Designing a nanobody against TonB

The target, the energy transducer TonB from Gemmatimonas sp.: MPDERPQMLNDDLPFRYPVAMYQRKVQGNVILRLFVDADGRVVPDSIRIAEPSGHAALDSAALAGASQLRFRPARLRGTPMAVVLRYPVHFRHPQGAPLPADSL

The starting nanobody: EVQLVESGGGLVQAGGSLRLSCVASGIISDDDFLAWYRQPPGNERDWVATILAKGRLYADSVKGRFTVSRDNAKNTLYLQMNSLEPEDTATYYCWDYDQKIWGQGTLVTVSS

The two are predicted to dock like this:
């Protein structure tokens, strides 16, 4: 088991809010399941939706951006190690109500 | 709920080969990410190989000598170990990344 969690490094998140969903103020969370390797890279064929948002367009946007995530890798006693990570992608509109389960 | 049981370990001369098996008690598929680790005597567990849906990843120390594979019909992960060296002596464990469970291990001893 790692003793240091992966730490996301991206300056800007690589998730594009779909235009039609944004115009309709449709919000949601997509929980991704990612394999993050010992170099901090997401392996593309490992990307899965663990919990869908209920909106196919939001789910697709989360999948499309996931491989662009970069991490400081997990570590065990200083040695980098690969892990499976649940990663929440939040689609929030400035005029939308807060959604439950925004923690993590 | 998955249990993992390793087998195939034993004593082998340097330069020899072994094939390890890890049998899962549940159904496994390409969506199950699994690994081999090894623990040399008196040391910590070191990563050896990982199998993803299509990806196969190896530690530098075993590249070209070890091959990880699986047979989903048999719920089994394999590690083919060729050109074994005394440094490969360890207890070998399989690991399930999602369930975060280890097998009980199988001992490989490589004599010179």
């Amino acid at each position: 088991m790692p003793d240091e969690r992966p730490q996301m490094l991206n300056d800007d998140l690589p998730f594009r809010y779909p235009v039609a969903m944004y115009q309709r103020k449709v919000q949601g969370n997509v929980i991704l399941r990612l394999f993050v390797d010992a170099d901090g890279r997401v392996v593309p064929d490992s990307i899965r939706i663990a919990e869908p948002s209920g909106h196919a367009a939001l789910d697709s946007a989360a999948l499309a951006g996931a491989s662009q995530l970069r991490f400081r890798p997990a570590r065990l006693r200083g040695t980098p190690m690969a892990v499976v990570l649940r990663y929440p992608v939040h689609f929030r509109h400035p005029q939308g109500a807060p959604l439950p389960a925004d923690s993590l | 709920e998955v249990q993992l049981v390793e087998s195939g370990g034993g004593l082998v001369q340097a330069g020899g080969s072994l094939r390890l098996s890890c049998v899962a008690s549940g159904i496994i598929s390409d969506d199950d990410f699994l690994a081999w680790y090894r623990q040399p005597p008196g040391n910590e567990r070191d990563w050896v190989a990982t199998i993803l849906a299509k990806g196969r990843l190896y530690a530098d120390s075993v590249k070209g000598r070890f091959t990880v594979s699986r047979d989903n019909a048999k719920n089994t992960l394999y590690l083919q170990m060729n050109s074994l060296e005394p440094e490969d002596t360890a207890t070998y464990y399989c690991w399930d990344y999602d369930q975060k469970i280890w097998g009980q291990g199988t001992l490989v001893t490589v004599s010179s």

The site centers on the target's strand residues R33, F35, R48 and V84, flanked by helical D45 and S46 and loop residues V43, R77 and A82. It offers a hydrophobic patch bordered by arginines. Numbering runs sequentially along each chain, without an antibody scheme. All structures and binding outcomes here are computed, with nothing measured. Each mutant is made from the best design so far, the incumbent, and compared with it.

Q: The binder's T50 in CDR2 and Y97 in CDR3 rest on the target's F35, with Y97 also reaching A82 and V84. Its D98 forms a salt bridge with the target's R33. What does T50→L + Y97→M + D98→F do?

A: The mutant is predicted to bind far worse, and has no reliable pose. Losing a charge pair while reshaping the hydrophobic contact could explain this. The starting design stays.

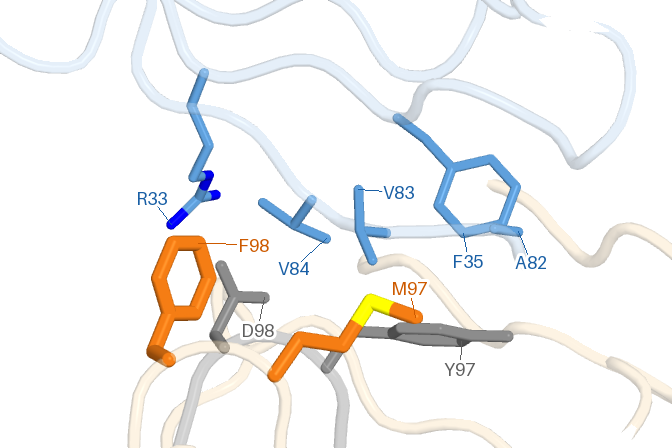
Y97→M and D98→F near the target's R33, F35 and V84, with old side chains gray, new ones orange and target residues blue. Here and below, any dashes link polar atoms that lie close in one sampled model; the text follows the consensus of the predictions, so the two can differ.

Q: In CDR1, the binder's F33 lies against the target's R33, F35 and S46, while its K100 in CDR3 has no lasting contact. How does F33→W + K100→P fare?

A: Predicted binding is much worse, with no settled placement. Tryptophan may be too bulky, or proline may distort CDR3.

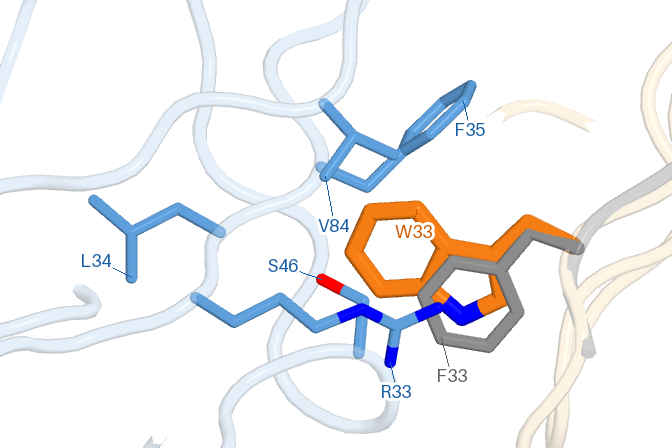
F33→W, laid onto the earlier pose, near the target's R33, F35 and S46.

Q: The binder's F33 and Y97 both touch the target's F35. What about F33→Y + Y97→M?

A: This pair is predicted to bind far worse, and its position is uncertain. An added hydroxyl may be hard to bury, and methionine lacks tyrosine's broad, flat face.

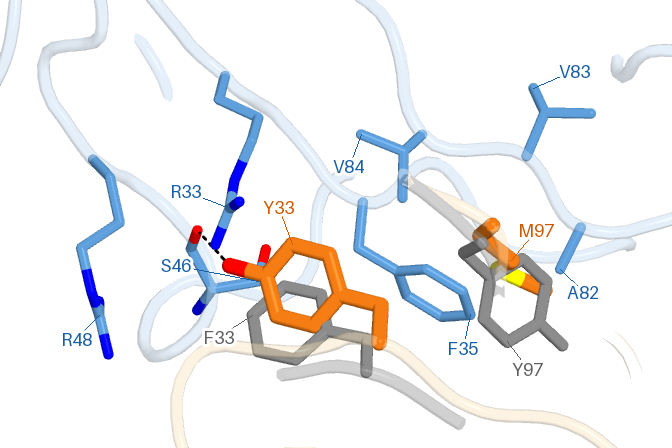
F33→Y and Y97→M around the target's R33, F35 and V84.

Q: The binder's F33 and T50 also share the target's F35, with F33 alongside the target's R33. What follows from F33→D + T50→E?

A: Much worse binding is predicted, without a dependable pose. Even with an arginine nearby, burying carboxylates against a phenyl ring is probably costly.

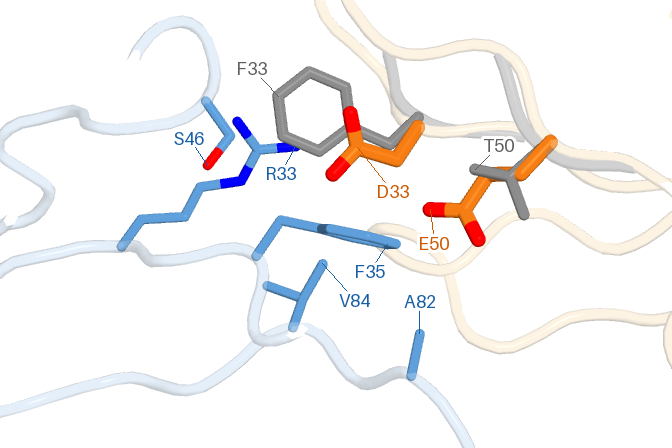
F33→D and T50→E, laid onto the earlier pose, near the target's R33 and F35.

Q: In CDR2, the binder's T50 meets the target's F35, and its A53 just grazes the target's D45 and R48. How does T50→I + A53→R compare?

A: It is predicted to bind far worse, and no clear arrangement emerges. The new arginine might be repelled by the target's R48, or isoleucine might crowd F35.

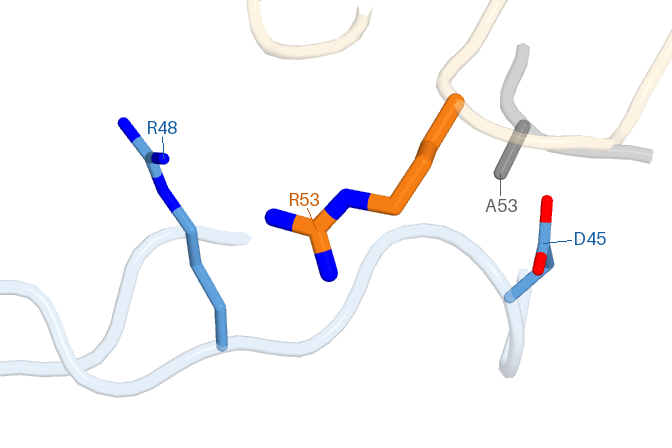
A53→R beside the target's D45 and R48.

Q: The binder's D31 in CDR1 makes a backbone hydrogen bond to the target's R33 and a salt bridge with R48. Its D98 pairs with that same R33. What happens with D31→S + D98→E?

A: The prediction is far worse binding, with the pose in doubt. Serine cannot form a salt bridge, and glutamate, though still acidic, may overshoot its partner.

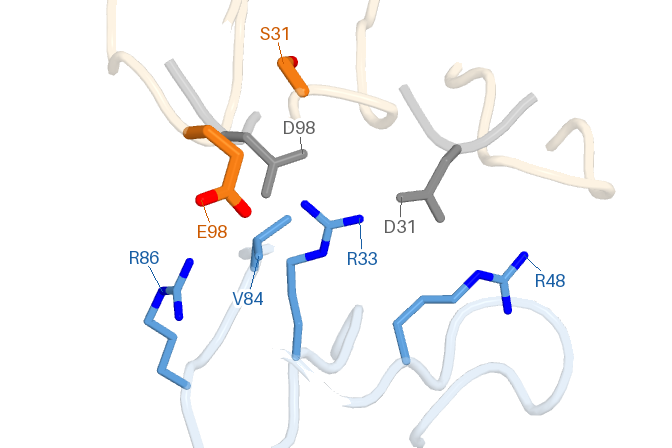
D31→S and D98→E near the target's R33 and R48.

Q: The binder's D31 engages the target's R33 and R48, and its Y97 covers F35, A82 and V84. What comes of D31→L + Y97→F?

A: The mutant is predicted to bind much worse and cannot be placed with confidence. Leucine's inability to pair with the target's R48 is a likely cause, though the missing tyrosine hydroxyl may matter too.

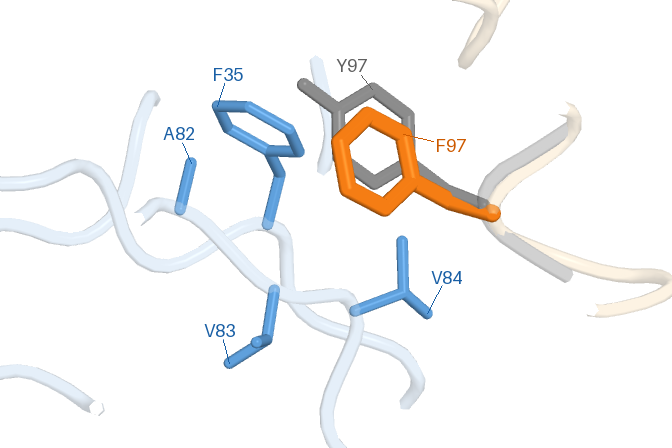
Y97→F, laid onto the earlier pose, near the target's F35, A82 and V84.

Q: Take the binder's D31, paired with the target's R48, and its K100, which has no regular partner. Where does D31→Y + K100→I land?

A: Far below the incumbent in predicted binding, with no trustworthy pose. A ring can stack on arginine, but here it probably cannot replace the charge pair.

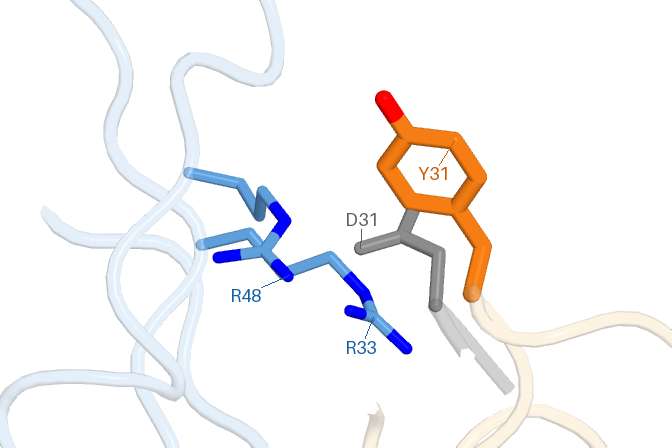
D31→Y beside the target's R33 and R48.

Q: The binder's D31 and D98 pair with the target's R48 and R33, respectively. What is the effect of D31→F + D98→G?

A: Binding is predicted to be far worse, and the pose is unresolved. Neither replacement offers the arginines a counter-charge, and glycine may loosen CDR3. The starting design is still the incumbent.

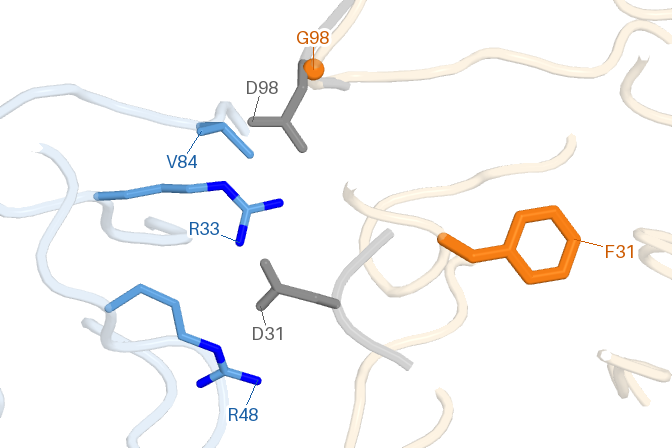
D31→F and D98→G, laid onto the earlier pose, near the target's R33 and R48.

Q: The binder's L52 in CDR2 sits against the target's F35 and V43, while its K100 holds nothing steadily. How does L52→F + K100→E do?

A: It is predicted to bind better and becomes the incumbent. F52 now rests on the target's D45 and S46, and E100 forms a salt bridge with the target's R5. The binder's F33, W95 and Y97 gain contact with the target's V84, M81 and V83, respectively, while its K54 and G55 lose their backbone hydrogen bonds to the target's D45. Wider packing and a charge suited to an arginine-rich surface plausibly outweigh that loss, but neither change can take sole credit.

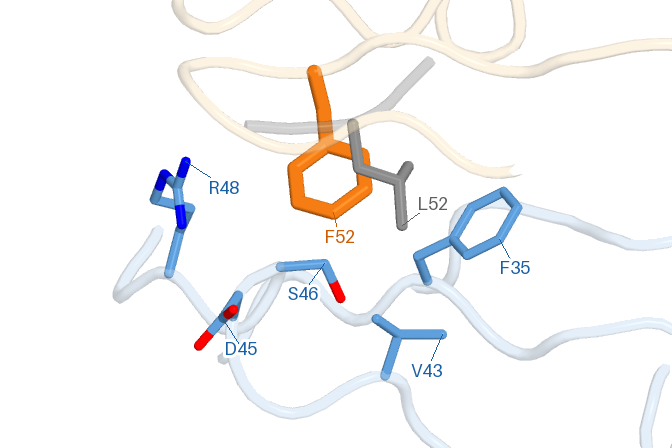
L52→F among the target's F35, V43, D45 and S46.

Q: The binder's A53 now only brushes the target's R48, and its D98 still pairs with R33. What does A53→N + D98→W bring?

A: Much worse predicted binding, and no convincing pose. Tryptophan removes the salt bridge and adds bulk, which seems the likelier explanation, although asparagine is not tested alone.

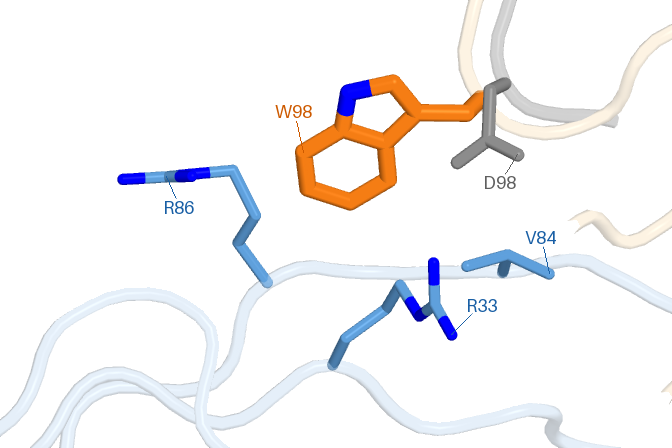
D98→W near the target's R33, V84 and R86.

Q: The binder's F33 touches the target's R33, F35, S46 and V84, its L57 in CDR2 touches F35, and its D98 pairs with R33. What about F33→L + L57→Y + D98→E?

A: Mild as these changes look, the mutant is predicted to bind far worse, with no firm placement. The fit around the target's R33 and F35 may depend on exact side-chain shape and length.

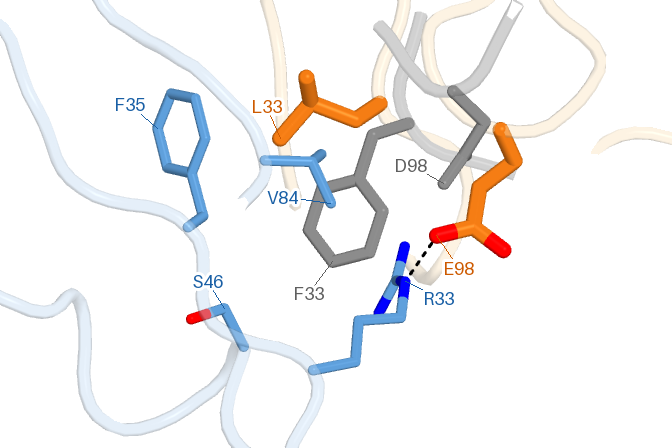
F33→L and D98→E near the target's R33, F35 and V84.

Q: The binder's F33 has those same partners, its A53 skims the target's R48, and its K54 has no stable contact. How does F33→I + A53→L + K54→G fare?

A: This mutant is predicted to bind better, and all three changes carry forward. I33 keeps only the target's R33 and F35, L53 lightly touches R48, and G54 grazes D45. The binder's Y97 loses the target's V83. These contacts do not explain the gain. Isoleucine may fit snugly, or dropping the lysine may ease repulsion, but position 33 evidently need not be aromatic.

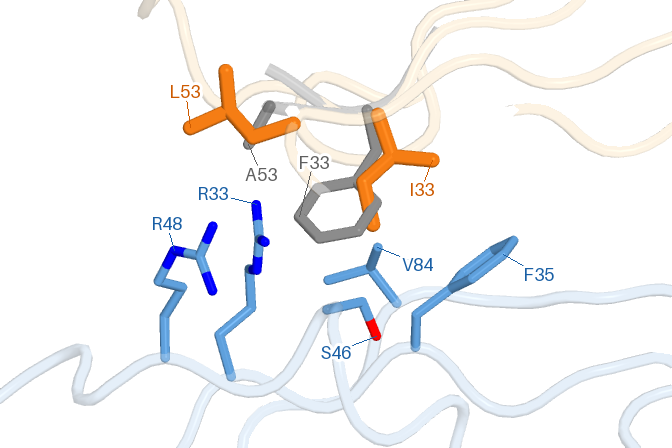
F33→I and A53→L near the target's R33, F35 and R48.

Q: Neither the binder's D30 in CDR1 nor its Q99 in CDR3 keeps a contact with the target. What does D30→V + Q99→L do?

A: Better binding is predicted, making this the new incumbent. Neither new residue touches the target consistently, so contacts give no explanation. Each precedes an arginine-pairing aspartate, and an effect on loop shape is one guess.

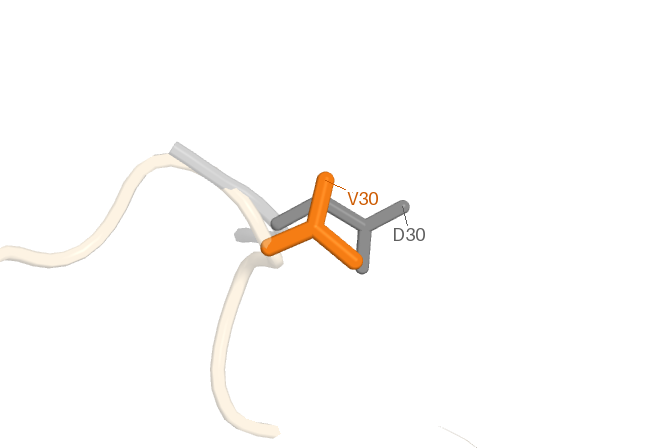
D30→V, with no target residue close enough to be drawn.

Q: The binder's D31 holds the target's R33 and R48, and its D32 brushes R33. In this incumbent, its E100 lies against the target's M1. What follows from D31→T + D32→S + E100→Y?

A: The mutant is predicted to bind far worse, and its pose is unreliable. Stripping so much negative charge probably weakens attraction to the target's arginines.

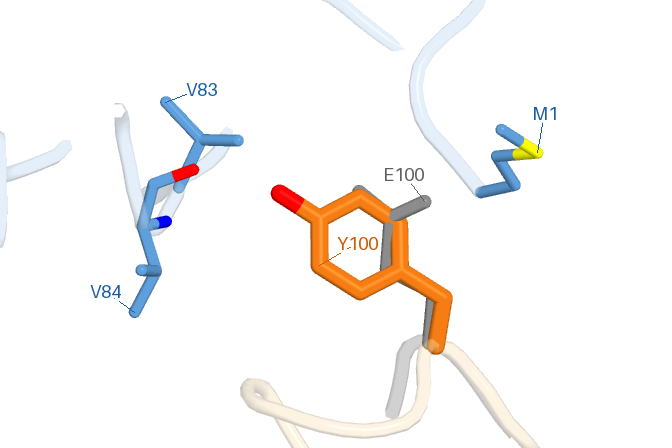
E100→Y, laid onto the earlier pose, near the target's M1, V83 and V84.

Q: The binder's D31 and D98 pair with the target's R48 and R33, and its F52 leans on D45 and S46. How does D31→W + F52→H + D98→E compare?

A: Predicted binding is much worse, with no well-defined pose. One salt bridge is removed and another altered, and the more polar histidine may pack less well. The incumbent stays.

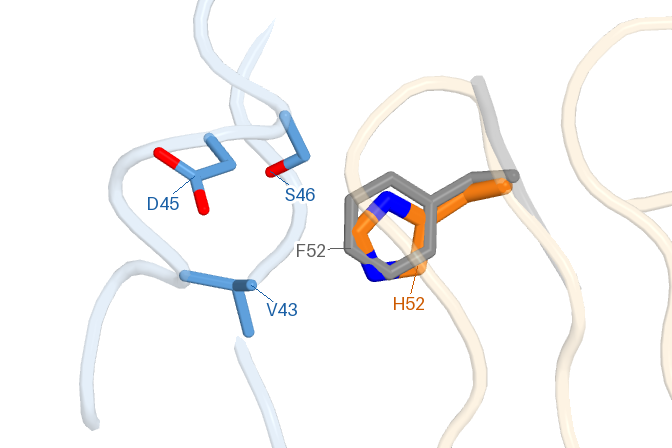
F52→H, laid onto the earlier pose, near the target's V43, D45 and S46.

The best design overall carries D30→V + F33→I + L52→F + A53→L + K54→G + Q99→L + K100→E. It is predicted to bind far better than the start, with a confidently modelled interface.

Its sequence: EVQLVESGGGLVQAGGSLRLSCVASGIISVDDILAWYRQPPGNERDWVATIFLGGRLYADSVKGRFTVSRDNAKNTLYLQMNSLEPEDTATYYCWDYDLEIWGQGTLVTVSS

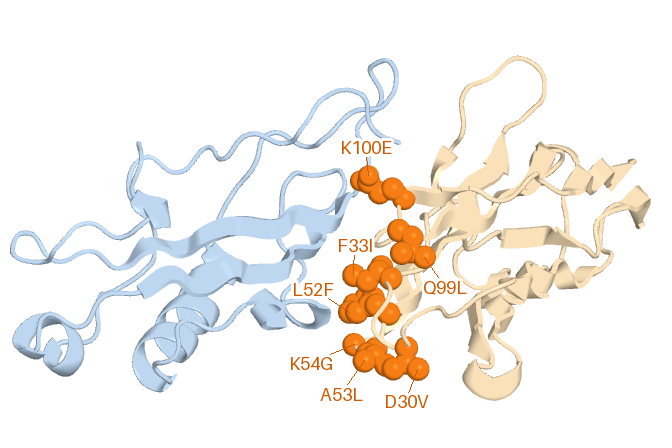
The final complex, with the target pale blue, the binder pale orange and side chains that differ from the start as orange spheres.

What does this target want? The predictions favor acids facing its arginines: the binder's D31 with R48, D98 with R33, and framework E44 with R77. Every mutant replacing D31 or D98 is predicted to bind far worse, even with glutamate at 98, though each also carries other changes.

They also favor close packing on the target's F35 by the binder's hydrophobic I33, small T50 and aromatic Y97, which extends to the target's A82 and V84. The binder's F52 supplies a ring against the target's D45 and S46. Its aromatic Y37, W95 and W102 gather on the target's M81, while W95 and the acidic E100 meet the target's M1.

The modelled results argue against removing the paired aspartates, enlarging T50, replacing Y97, or putting larger rings or charge at binder position 33. They leave more room at the edges, at binder positions 30, 53, 54 and 99, where the best design has hydrophobic residues or glycine. Since no change is tested alone, these preferences remain inferences from combinations.